Reshaping an antibody against a Pseudomonas cold-shock protein

The binder covers a surface of the Pseudomonas cold-shock protein made mostly of beta strands, with neighbouring loops and a short helical stretch. Exposed aromatic side chains lie across it, alongside lysines and acidic residues. The binder is an antibody Fv with a heavy chain (HC) and a light chain (LC). None of these designs has been made or tested; structures and outcomes alike are computed.

Target sequence: MTTGTVKLFNDDQGFGYITRDDDGTDIWAHFKEIQTDGFKYLVEGQRVRFEVEQGPKFLLAKRIFPIL

Starting design: VH: QVQLLQGGAGLLKPSETLSLTCAVYGGSLDFYIWSWIRQPPGKGLEWIGEIINRERINYNPSLESRISISVDTSKNQVFLRVRFVTAADTAVYFCSGLAWDPEEDQFVDIWGQGTMVTVSS VL: DIVMTQSPLSLPVTPGEPASISCRSSQSLQKSLGGIRLVWYLQKPGQAPHLLIYLASILASGVPGRFSGSGSGTDFTLKISRVEVEDVGVYYCMQALEGIDTFGQGTKLEIK

This is the structural model for those sequences.
Amino acid sequence: MTTGTVKLFNDDQGFGYITRDDDGTDIWAHFKEIQTDGFKYLVEGQRVRFEVEQGPKFLLAKRIFPIL
Amino acid sequence: QVQLLQGGAGLLKPSETLSLTCAVYGGSLDFYIWSWIRQPPGKGLEWIGEIINRERINYNPSLESRISISVDTSKNQVFLRVRFVTAADTAVYFCSGLAWDPEEDQFVDIWGQGTMVTVSS
Amino acid sequence: DIVMTQSPLSLPVTPGEPASISCRSSQSLQKSLGGIRLVWYLQKPGQAPHLLIYLASILASGVPGRFSGSGSGTDFTLKISRVEVEDVGVYYCMQALEGIDTFGQGTKLEIK
Repeated sequence: MTTGTVKLFNDDQGFGYITRDDDGTDIWAHFKEIQTDGFKYLVEGQRVRFEVEQGPKFLLAKRIFPIL
Repeated sequence: QVQLLQGGAGLLKPSETLSLTCAVYGGSLDFYIWSWIRQPPGKGLEWIGEIINRERINYNPSLESRISISVDTSKNQVFLRVRFVTAADTAVYFCSGLAWDPEEDQFVDIWGQGTMVTVSS
Repeated sequence: DIVMTQSPLSLPVTPGEPASISCRSSQSLQKSLGGIRLVWYLQKPGQAPHLLIYLASILASGVPGRFSGSGSGTDFTLKISRVEVEDVGVYYCMQALEGIDTFGQGTKLEIK
């Protein structure tokens, strides 16, 4: 688990970026990995906790939890 | 089964603009990266550029002044334009999509069939 | 630009024999929190390329277990433990470090 701040999230397309606290890397976020009840979206500036999976050319956020 | 289908003109004269399309058929994947790659006859692969998250674009610096990549999200289509073509632009042009499949929890790499583009000398 | 250099450029093999392909980069492909940004593609005759290995060593979905990748820093190797006729084609390494990708020259694997 790592932490970060939502940089951008496009509600219409259901994905965006989280800036990881550790190194400032932007991590791709898909709405299906958001672990909230009800509507699955993020807003700019929102604090989150998540896992990182490495892909061929990008990093993917997994199991994304809002931080209160 | 998801497929990338390419379209566009294949025979050009010098100085014309090459216009190619790439579209998703047979299902839906949220492609994170759309890429264009070309291969001159008998030669290796050359990366042209990419569009990431349908917004951010990176171009091969040697081609940047002559190319543009754009996307029409309503049609799930990606476009490549190459201006002021010469014989050196003769190649097979490929589009490819890189995505994460949330249902199968795996990264997927899908390529179009390739479009042969010939620029007359 | 990062230069990717493959060797050999031509690799004739007999089916059942092992094969090994080298790829070297002009600079390190290691990201501190992003893994090793080295990818292998195979282009079979008359086909588009397809993803074979990523992060230097992770097999893509559907790739047979006879394929393996290794390496770090600037030196990378793709191995086939026992070559099959269907493995013929051109193998490309590619760097994906910083948003501009670069292919190696390709290694043509063919049956002798």

Numbering is sequential along each chain. Binder residues carry HC or LC, and all others belong to the target. At the start, the first two HC loops reach target F15, Y17, W28 and F58, while the third extends from the helical stretch to the loop running from G55 to F58. The LC meets that loop too. Each round alters the template, meaning the best design so far.

Problem 1. Is HC F107W predicted to weaken binding?

Solution. Yes, it is. HC F107, in CDR-H3, lies against target E53, Q54, G55, P56, F58 and L60. Tryptophan keeps most of this footprint but gives up E53 and Q54, and HC W100 loses touch with target H30. The larger ring may fit less comfortably and displace its own loop. The template is unchanged.

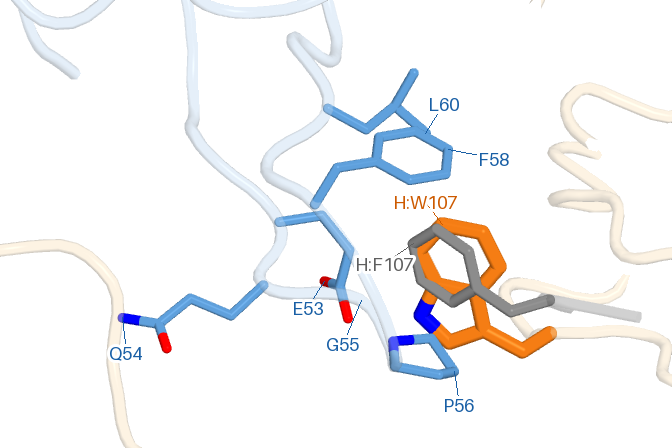
HC F107W beside target E53 to P56, F58 and L60, with the old side chain gray, the new one orange and target residues blue. Throughout, dashed lines are the polar contacts of just the one model drawn; the text goes by what most predictions agree on, which may be fewer bonds.

Problem 2. Estimate whether LC Y54R improves, impairs or maintains binding.

Solution. It likely impairs binding severely. LC Y54 is a framework residue resting on target G55 and P56, and with arginine there the complex cannot be placed reliably. Glycine and proline offer a good surface for an aromatic ring, which a flexible, charged side chain probably covers poorly. Tyrosine stays.

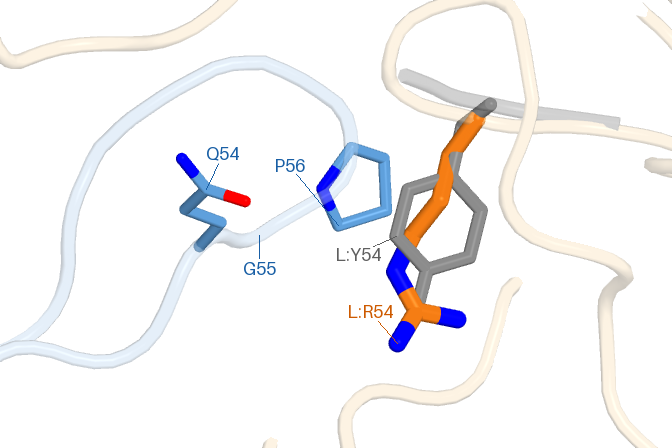
LC Y54R with target Q54, G55 and P56.

Problem 3. If HC Y32I + LC Y54I went into the binder, would the complex be more or less stable?

Solution. Much less stable, by prediction. HC Y32, in CDR-H1, hydrogen bonds to target Y17 and nestles among Y17, W28 and F58, while LC Y54 covers G55 and P56. No dependable arrangement emerges for the isoleucines. Losing the LC ring is a plausible cause given round 2, but the pair cannot be separated. Neither change is kept.

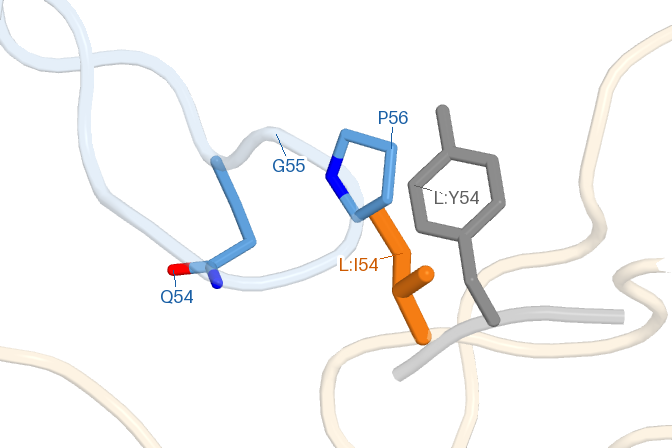
LC Y54I with target Q54, G55 and P56.

Problem 4. Does LC G34S + LC L55Y weaken modelled binding?

Solution. Yes, greatly. LC G34, in CDR-L1, only grazes target Q54, and LC L55, in CDR-L2, leans on the same glutamine. The variant's position on the target is uncertain. Both changes add bulk near Q54, so crowding is possible, as is the loss of a backbone shape that glycine allows. Both are dropped.

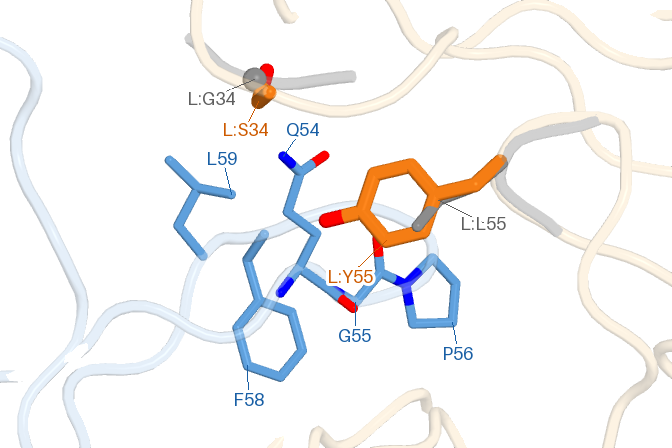
LC G34S + LC L55Y laid onto the template's pose, with target Q54, G55, P56, F58 and L59.

Problem 5. Estimate whether LC Y54E improves, impairs or maintains binding.

Solution. It likely impairs binding severely. Glutamate removes the ring from target G55 and P56, and again no trustworthy pose is found. Since opposite charges fare alike, the shared problem is probably the loss of tyrosine's broad, uncharged face. The template keeps it.

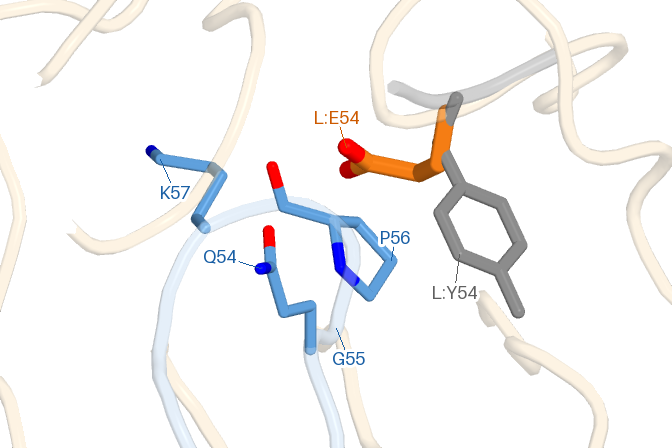
LC Y54E laid onto the template's pose, with target Q54 to K57.

Problem 6. With HC F107N in the binder, would the complex be more or less stable?

Solution. About equally stable, as computed. Asparagine trades phenylalanine's wide footprint for a faint touch on target P56. HC W100 shifts from target H30 and K62 toward P56, HC I33 leaves F58, and HC F31 picks up G16. These rearrangements may compensate, though the contacts do not really explain so small a cost. With no gain, the template stands.

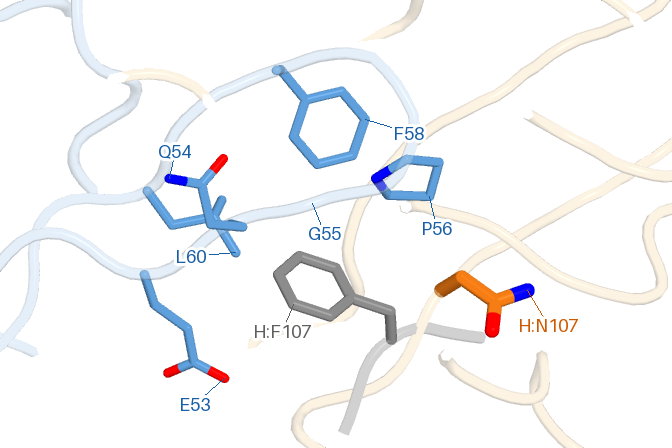
HC F107N with target E53 to P56, F58 and L60.

Problem 7. Is HC I52F + HC W100I expected to weaken binding?

Solution. Yes, it is. HC I52, in CDR-H2, merely brushes target Y17, whereas HC W100, in CDR-H3, spans W28, H30, E33, L60 and K62. The new contacts cannot be read with confidence. Isoleucine seems too small to cover the tryptophan's patch, although the added phenylalanine could also interfere. The pair is set aside.

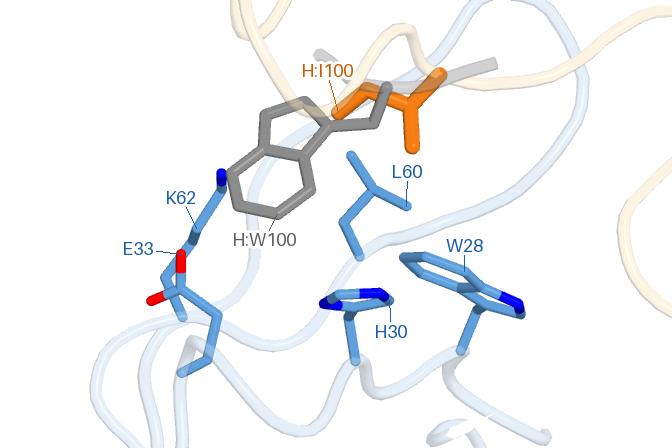
HC W100I with target W28, H30, E33, L60 and K62.

Problem 8. Estimate whether HC Y32L + LC K31N improves, impairs or maintains binding.

Solution. It likely improves binding. HC L32 gives up tyrosine's hydrogen bond and packing with target Y17 but keeps a nonpolar surface against W28 and F58. In CDR-L1, LC K31 has no lasting partner, whereas asparagine hydrogen bonds to target Q54. Nearby, LC L33 moves from target R20 and D23 to Q54 and L59, and HC W100 loses K62. A short amide pairing with glutamine, together with leucine meeting leucine, may seat CDR-L1 better, but neither change can be credited alone. Both enter the template.

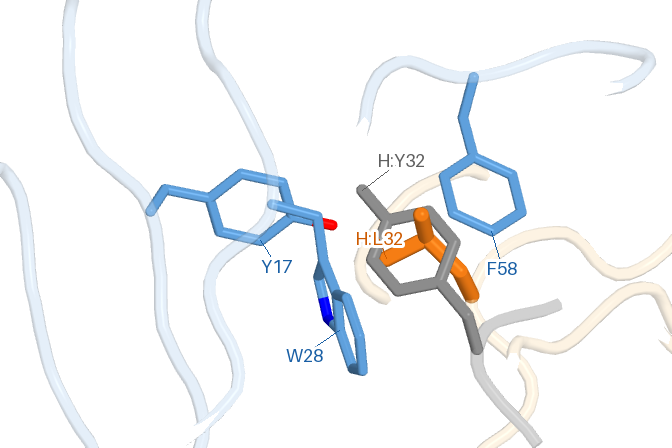
HC Y32L with target Y17, W28 and F58.

Problem 9. If HC R56K went into the binder, would the complex be more or less stable?

Solution. It is predicted to be about equally stable. HC R56, in CDR-H2, hydrogen bonds to target Y17 in the starting design but has no persistent contact in the present template. Lysine has none either and preserves the charge, so presumably little differs at the interface. Arginine remains.

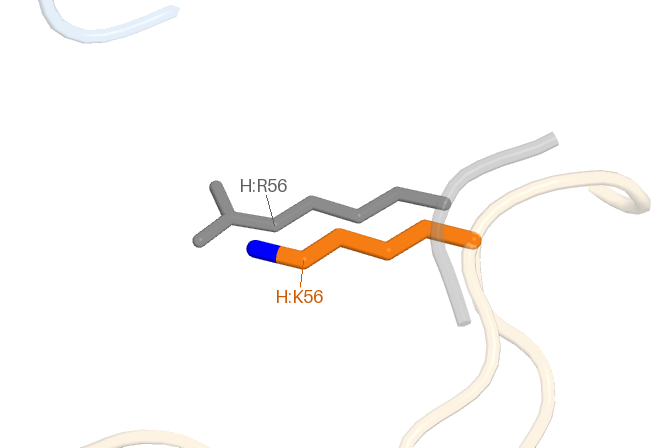
HC R56K, with no target residue near enough to be drawn.

Problem 10. Does LC D101P weaken predicted binding?

Solution. Yes, sharply. LC D101, in CDR-L3, forms a salt bridge with target K57, which also pairs with HC E50. The proline variant finds no convincing placement. Proline removes the negative charge and constrains the backbone, and either effect could spoil the site that holds the lysine. Aspartate is retained.

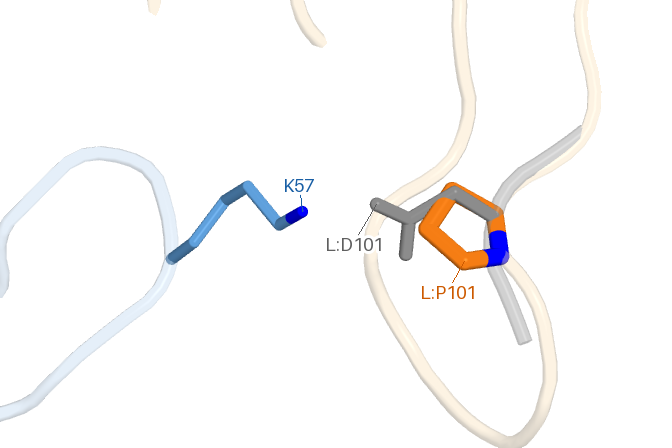
LC D101P laid onto the template's pose, with target K57.

Problem 11. Estimate whether HC D105E + LC N31Y improves, impairs or maintains binding.

Solution. It likely impairs binding a great deal. HC D105, in CDR-H3, forms a salt bridge with target K62 despite lying near the like charge of E53; the longer glutamate holds no regular contact. LC Y31 loses asparagine's hydrogen bond and only skims Q54 and L59. HC W100 also leaves H30 and E33, and LC L33 slips from Q54 toward T25. New contacts from the LC G34 backbone to Q54 and from LC R37 to K57 apparently do not compensate. Either lost polar pairing could matter, and both changes are discarded.

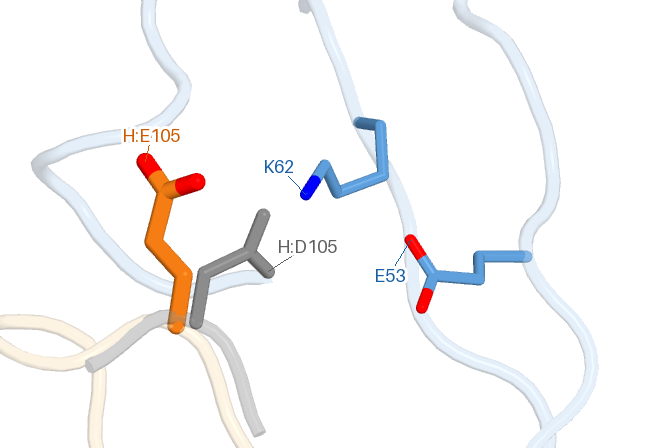
HC D105E with target E53 and K62.

Problem 12. With HC R54K + LC S32L, would the complex be more or less stable?

Solution. Less stable, as modelled. HC R54, in CDR-H2, has no settled contact, and lysine just reaches target Q13. LC S32, in CDR-L1, lightly touches D23, which leucine no longer does. Such marginal contacts do not explain the decline. Neither change is adopted.

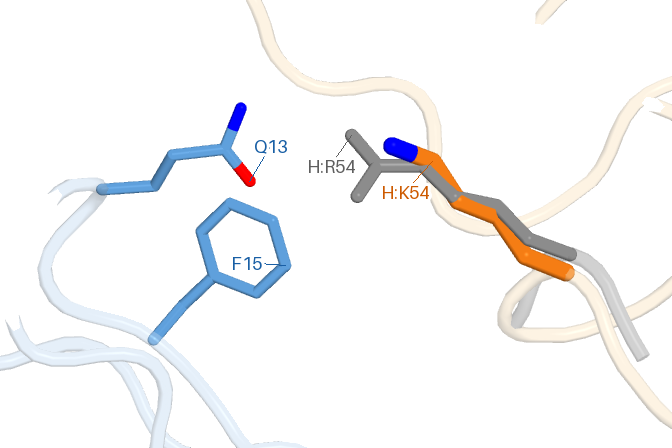
HC R54K with target Q13 and F15.

Problem 13. Does HC I33L + LC A96V weaken binding?

Solution. No, predicted binding looks unaffected. HC I33, in CDR-H1, touches target K57 and F58, and leucine keeps only K57. In CDR-L3, valine sits against K57 as LC A96 does. Hydrogen bonds appear from HC S35 to K57 and from LC R37 to the G55 backbone, and LC V39 meets P56, but the LC L33 backbone loses its bond to Q54. Gains and losses seem to cancel, and the template stays.

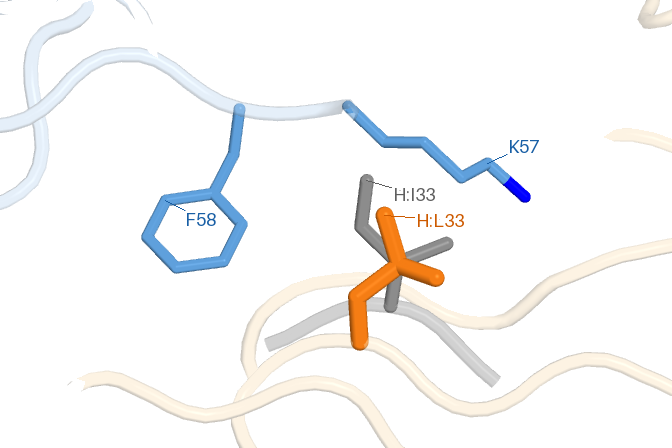
HC I33L with target K57 and F58.

Problem 14. Estimate whether HC S35T + HC F107L improves, impairs or maintains binding.

Solution. It likely impairs binding heavily. At HC position 35, in CDR-H1, serine and threonine both sit at the fringe of target K57. HC L107 keeps P56 and F58 but loses Q54, G55 and L60. HC L98 also parts from K57, HC W100 from E33, and the LC L33 backbone from Q54. Since asparagine is tolerated in round 6, on the earlier template, losing the ring is not a sufficient explanation. Leucine's shape or threonine's extra methyl near K57 may be responsible. Both are dropped.

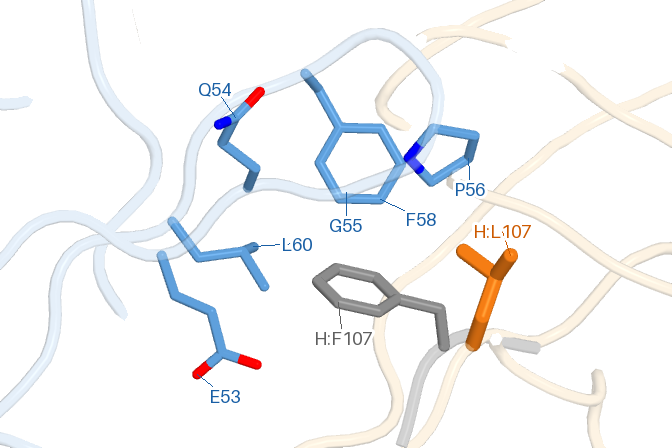
HC F107L with target E53 to P56, F58 and L60.

Problem 15. If HC I33V went into the binder, would the complex be more or less stable?

Solution. About equally stable, by prediction. Valine, one carbon smaller, still meets target K57 but no longer reaches F58. As in round 13, that contact appears dispensable, perhaps because other binder residues also cover F58. Isoleucine stays.

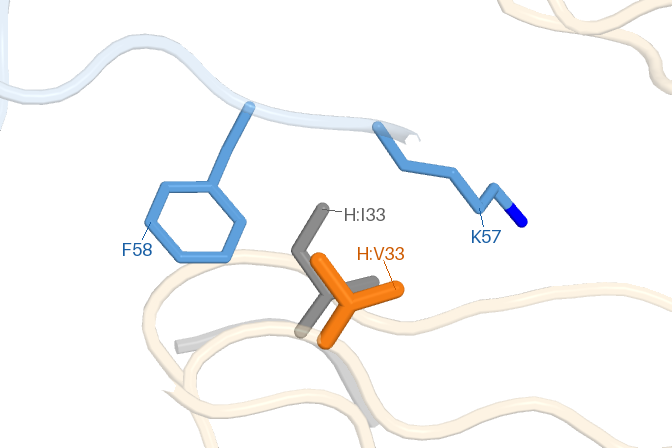
HC I33V with target K57 and F58.

Problem 16. Is HC R54H + LC A96K predicted to weaken binding?

Solution. Yes, by a wide margin. HC R54 has no regular partner, while LC A96 lies directly against target K57. The variant cannot be positioned with any certainty. A long, positive side chain might crowd and repel K57 or compete for its acidic partners, though the histidine's share is unknown. The template is unchanged.

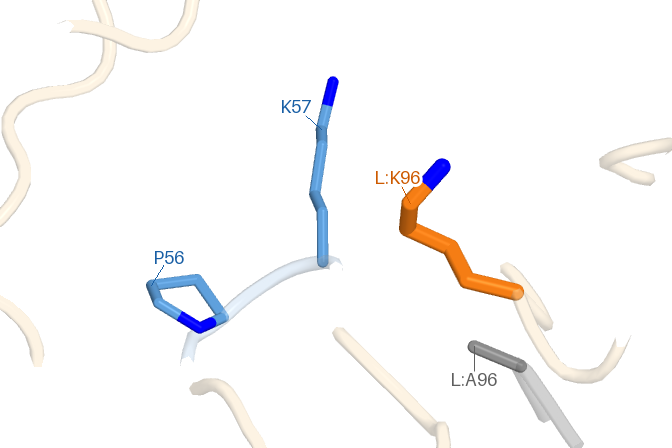
LC A96K with target P56 and K57.

Problem 17. Estimate whether HC I33L + HC E103D improves, impairs or maintains binding.

Solution. It likely impairs binding. Here leucine keeps isoleucine's contacts with target K57 and F58, and the shorter acid in CDR-H3 keeps the salt bridge to target K32. HC W100 gains K62 while HC L98 loses K57. The shorter reach might tug on CDR-H3, but the contacts offer no clear cause. Neither change is kept.

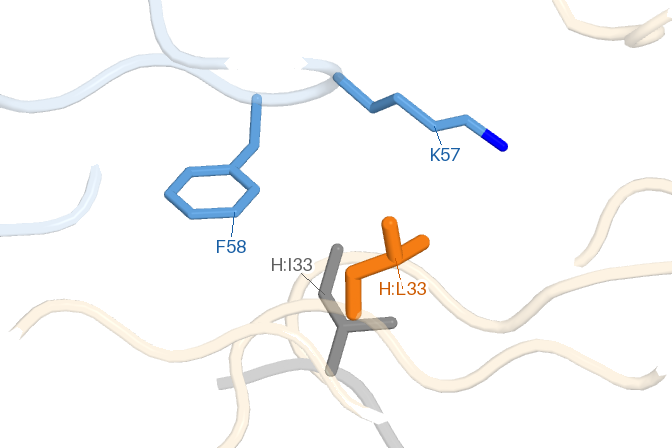
HC I33L with target K57 and F58.

Problem 18. With HC N53I in the binder, would the complex be more or less stable?

Solution. More stable, as computed. HC N53, in CDR-H2, rests on target Y17 and hydrogen bonds to it. Isoleucine bonds to Y17 through its backbone and lays its side chain on F15. HC E55 also settles against Y17, though near the like charge of target D26. The gain probably comes from covering an exposed aromatic ring with a nonpolar group while still satisfying Y17. The change joins the template.

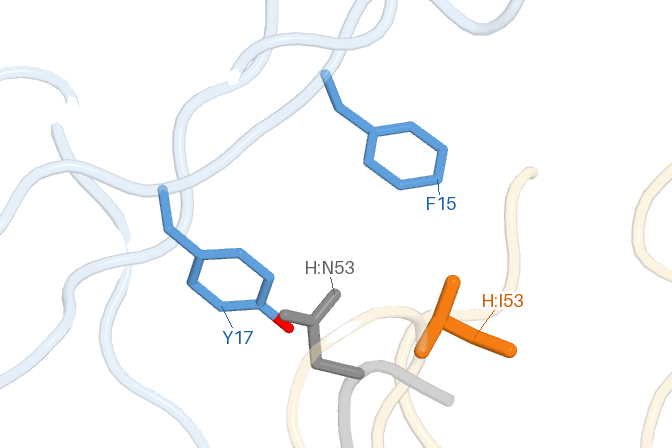
HC N53I with target F15 and Y17.

The best design overall is HC Y32L + HC N53I + LC K31N. Its predicted binding is far better than that of the starting design, and its modelled interface is moderately confident.

Final design: VH: QVQLLQGGAGLLKPSETLSLTCAVYGGSLDFLIWSWIRQPPGKGLEWIGEIIIRERINYNPSLESRISISVDTSKNQVFLRVRFVTAADTAVYFCSGLAWDPEEDQFVDIWGQGTMVTVSS VL: DIVMTQSPLSLPVTPGEPASISCRSSQSLQNSLGGIRLVWYLQKPGQAPHLLIYLASILASGVPGRFSGSGSGTDFTLKISRVEVEDVGVYYCMQALEGIDTFGQGTKLEIK

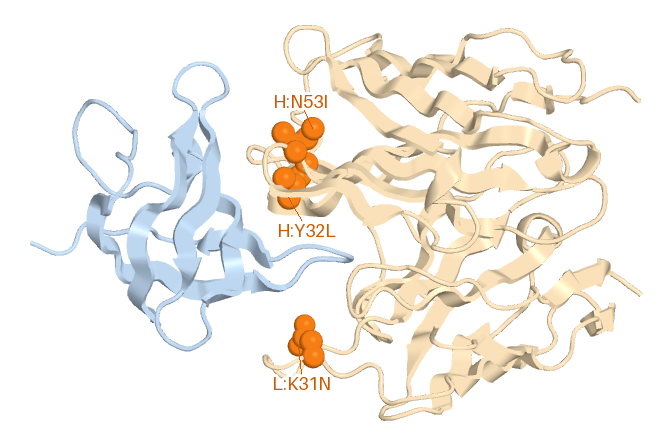
The whole final complex, with the target pale blue, the binder pale orange and side chains that differ from the start as orange spheres.

Against this target, the predictions favor a close hold on the loop from G55 to F58. That means the ring of LC Y54 over G55 and P56, the acids HC E50 and LC D101 at K57, and nonpolar packing from HC I33, HC L98 and LC A96. On the aromatic face, they favor aliphatic side chains, with HC I53 on F15 and HC L32 on W28 and F58, beside the broad ring of HC W100. A short amide at LC 31 pairs with Q54, and aspartate at HC 105 with K62. The evidence for HC 32, HC 100, HC 105, LC 31 and LC 96 comes only from paired changes, and that for HC E50 and HC L98 from contacts alone.

There is predicted latitude for valine at HC 33, lysine at HC 56 and asparagine at HC 107. The predictions argue against a charge at LC 54, proline at LC 101 and tryptophan at HC 107 and, less directly, against added bulk around target Q54 or a new positive charge beside target K57.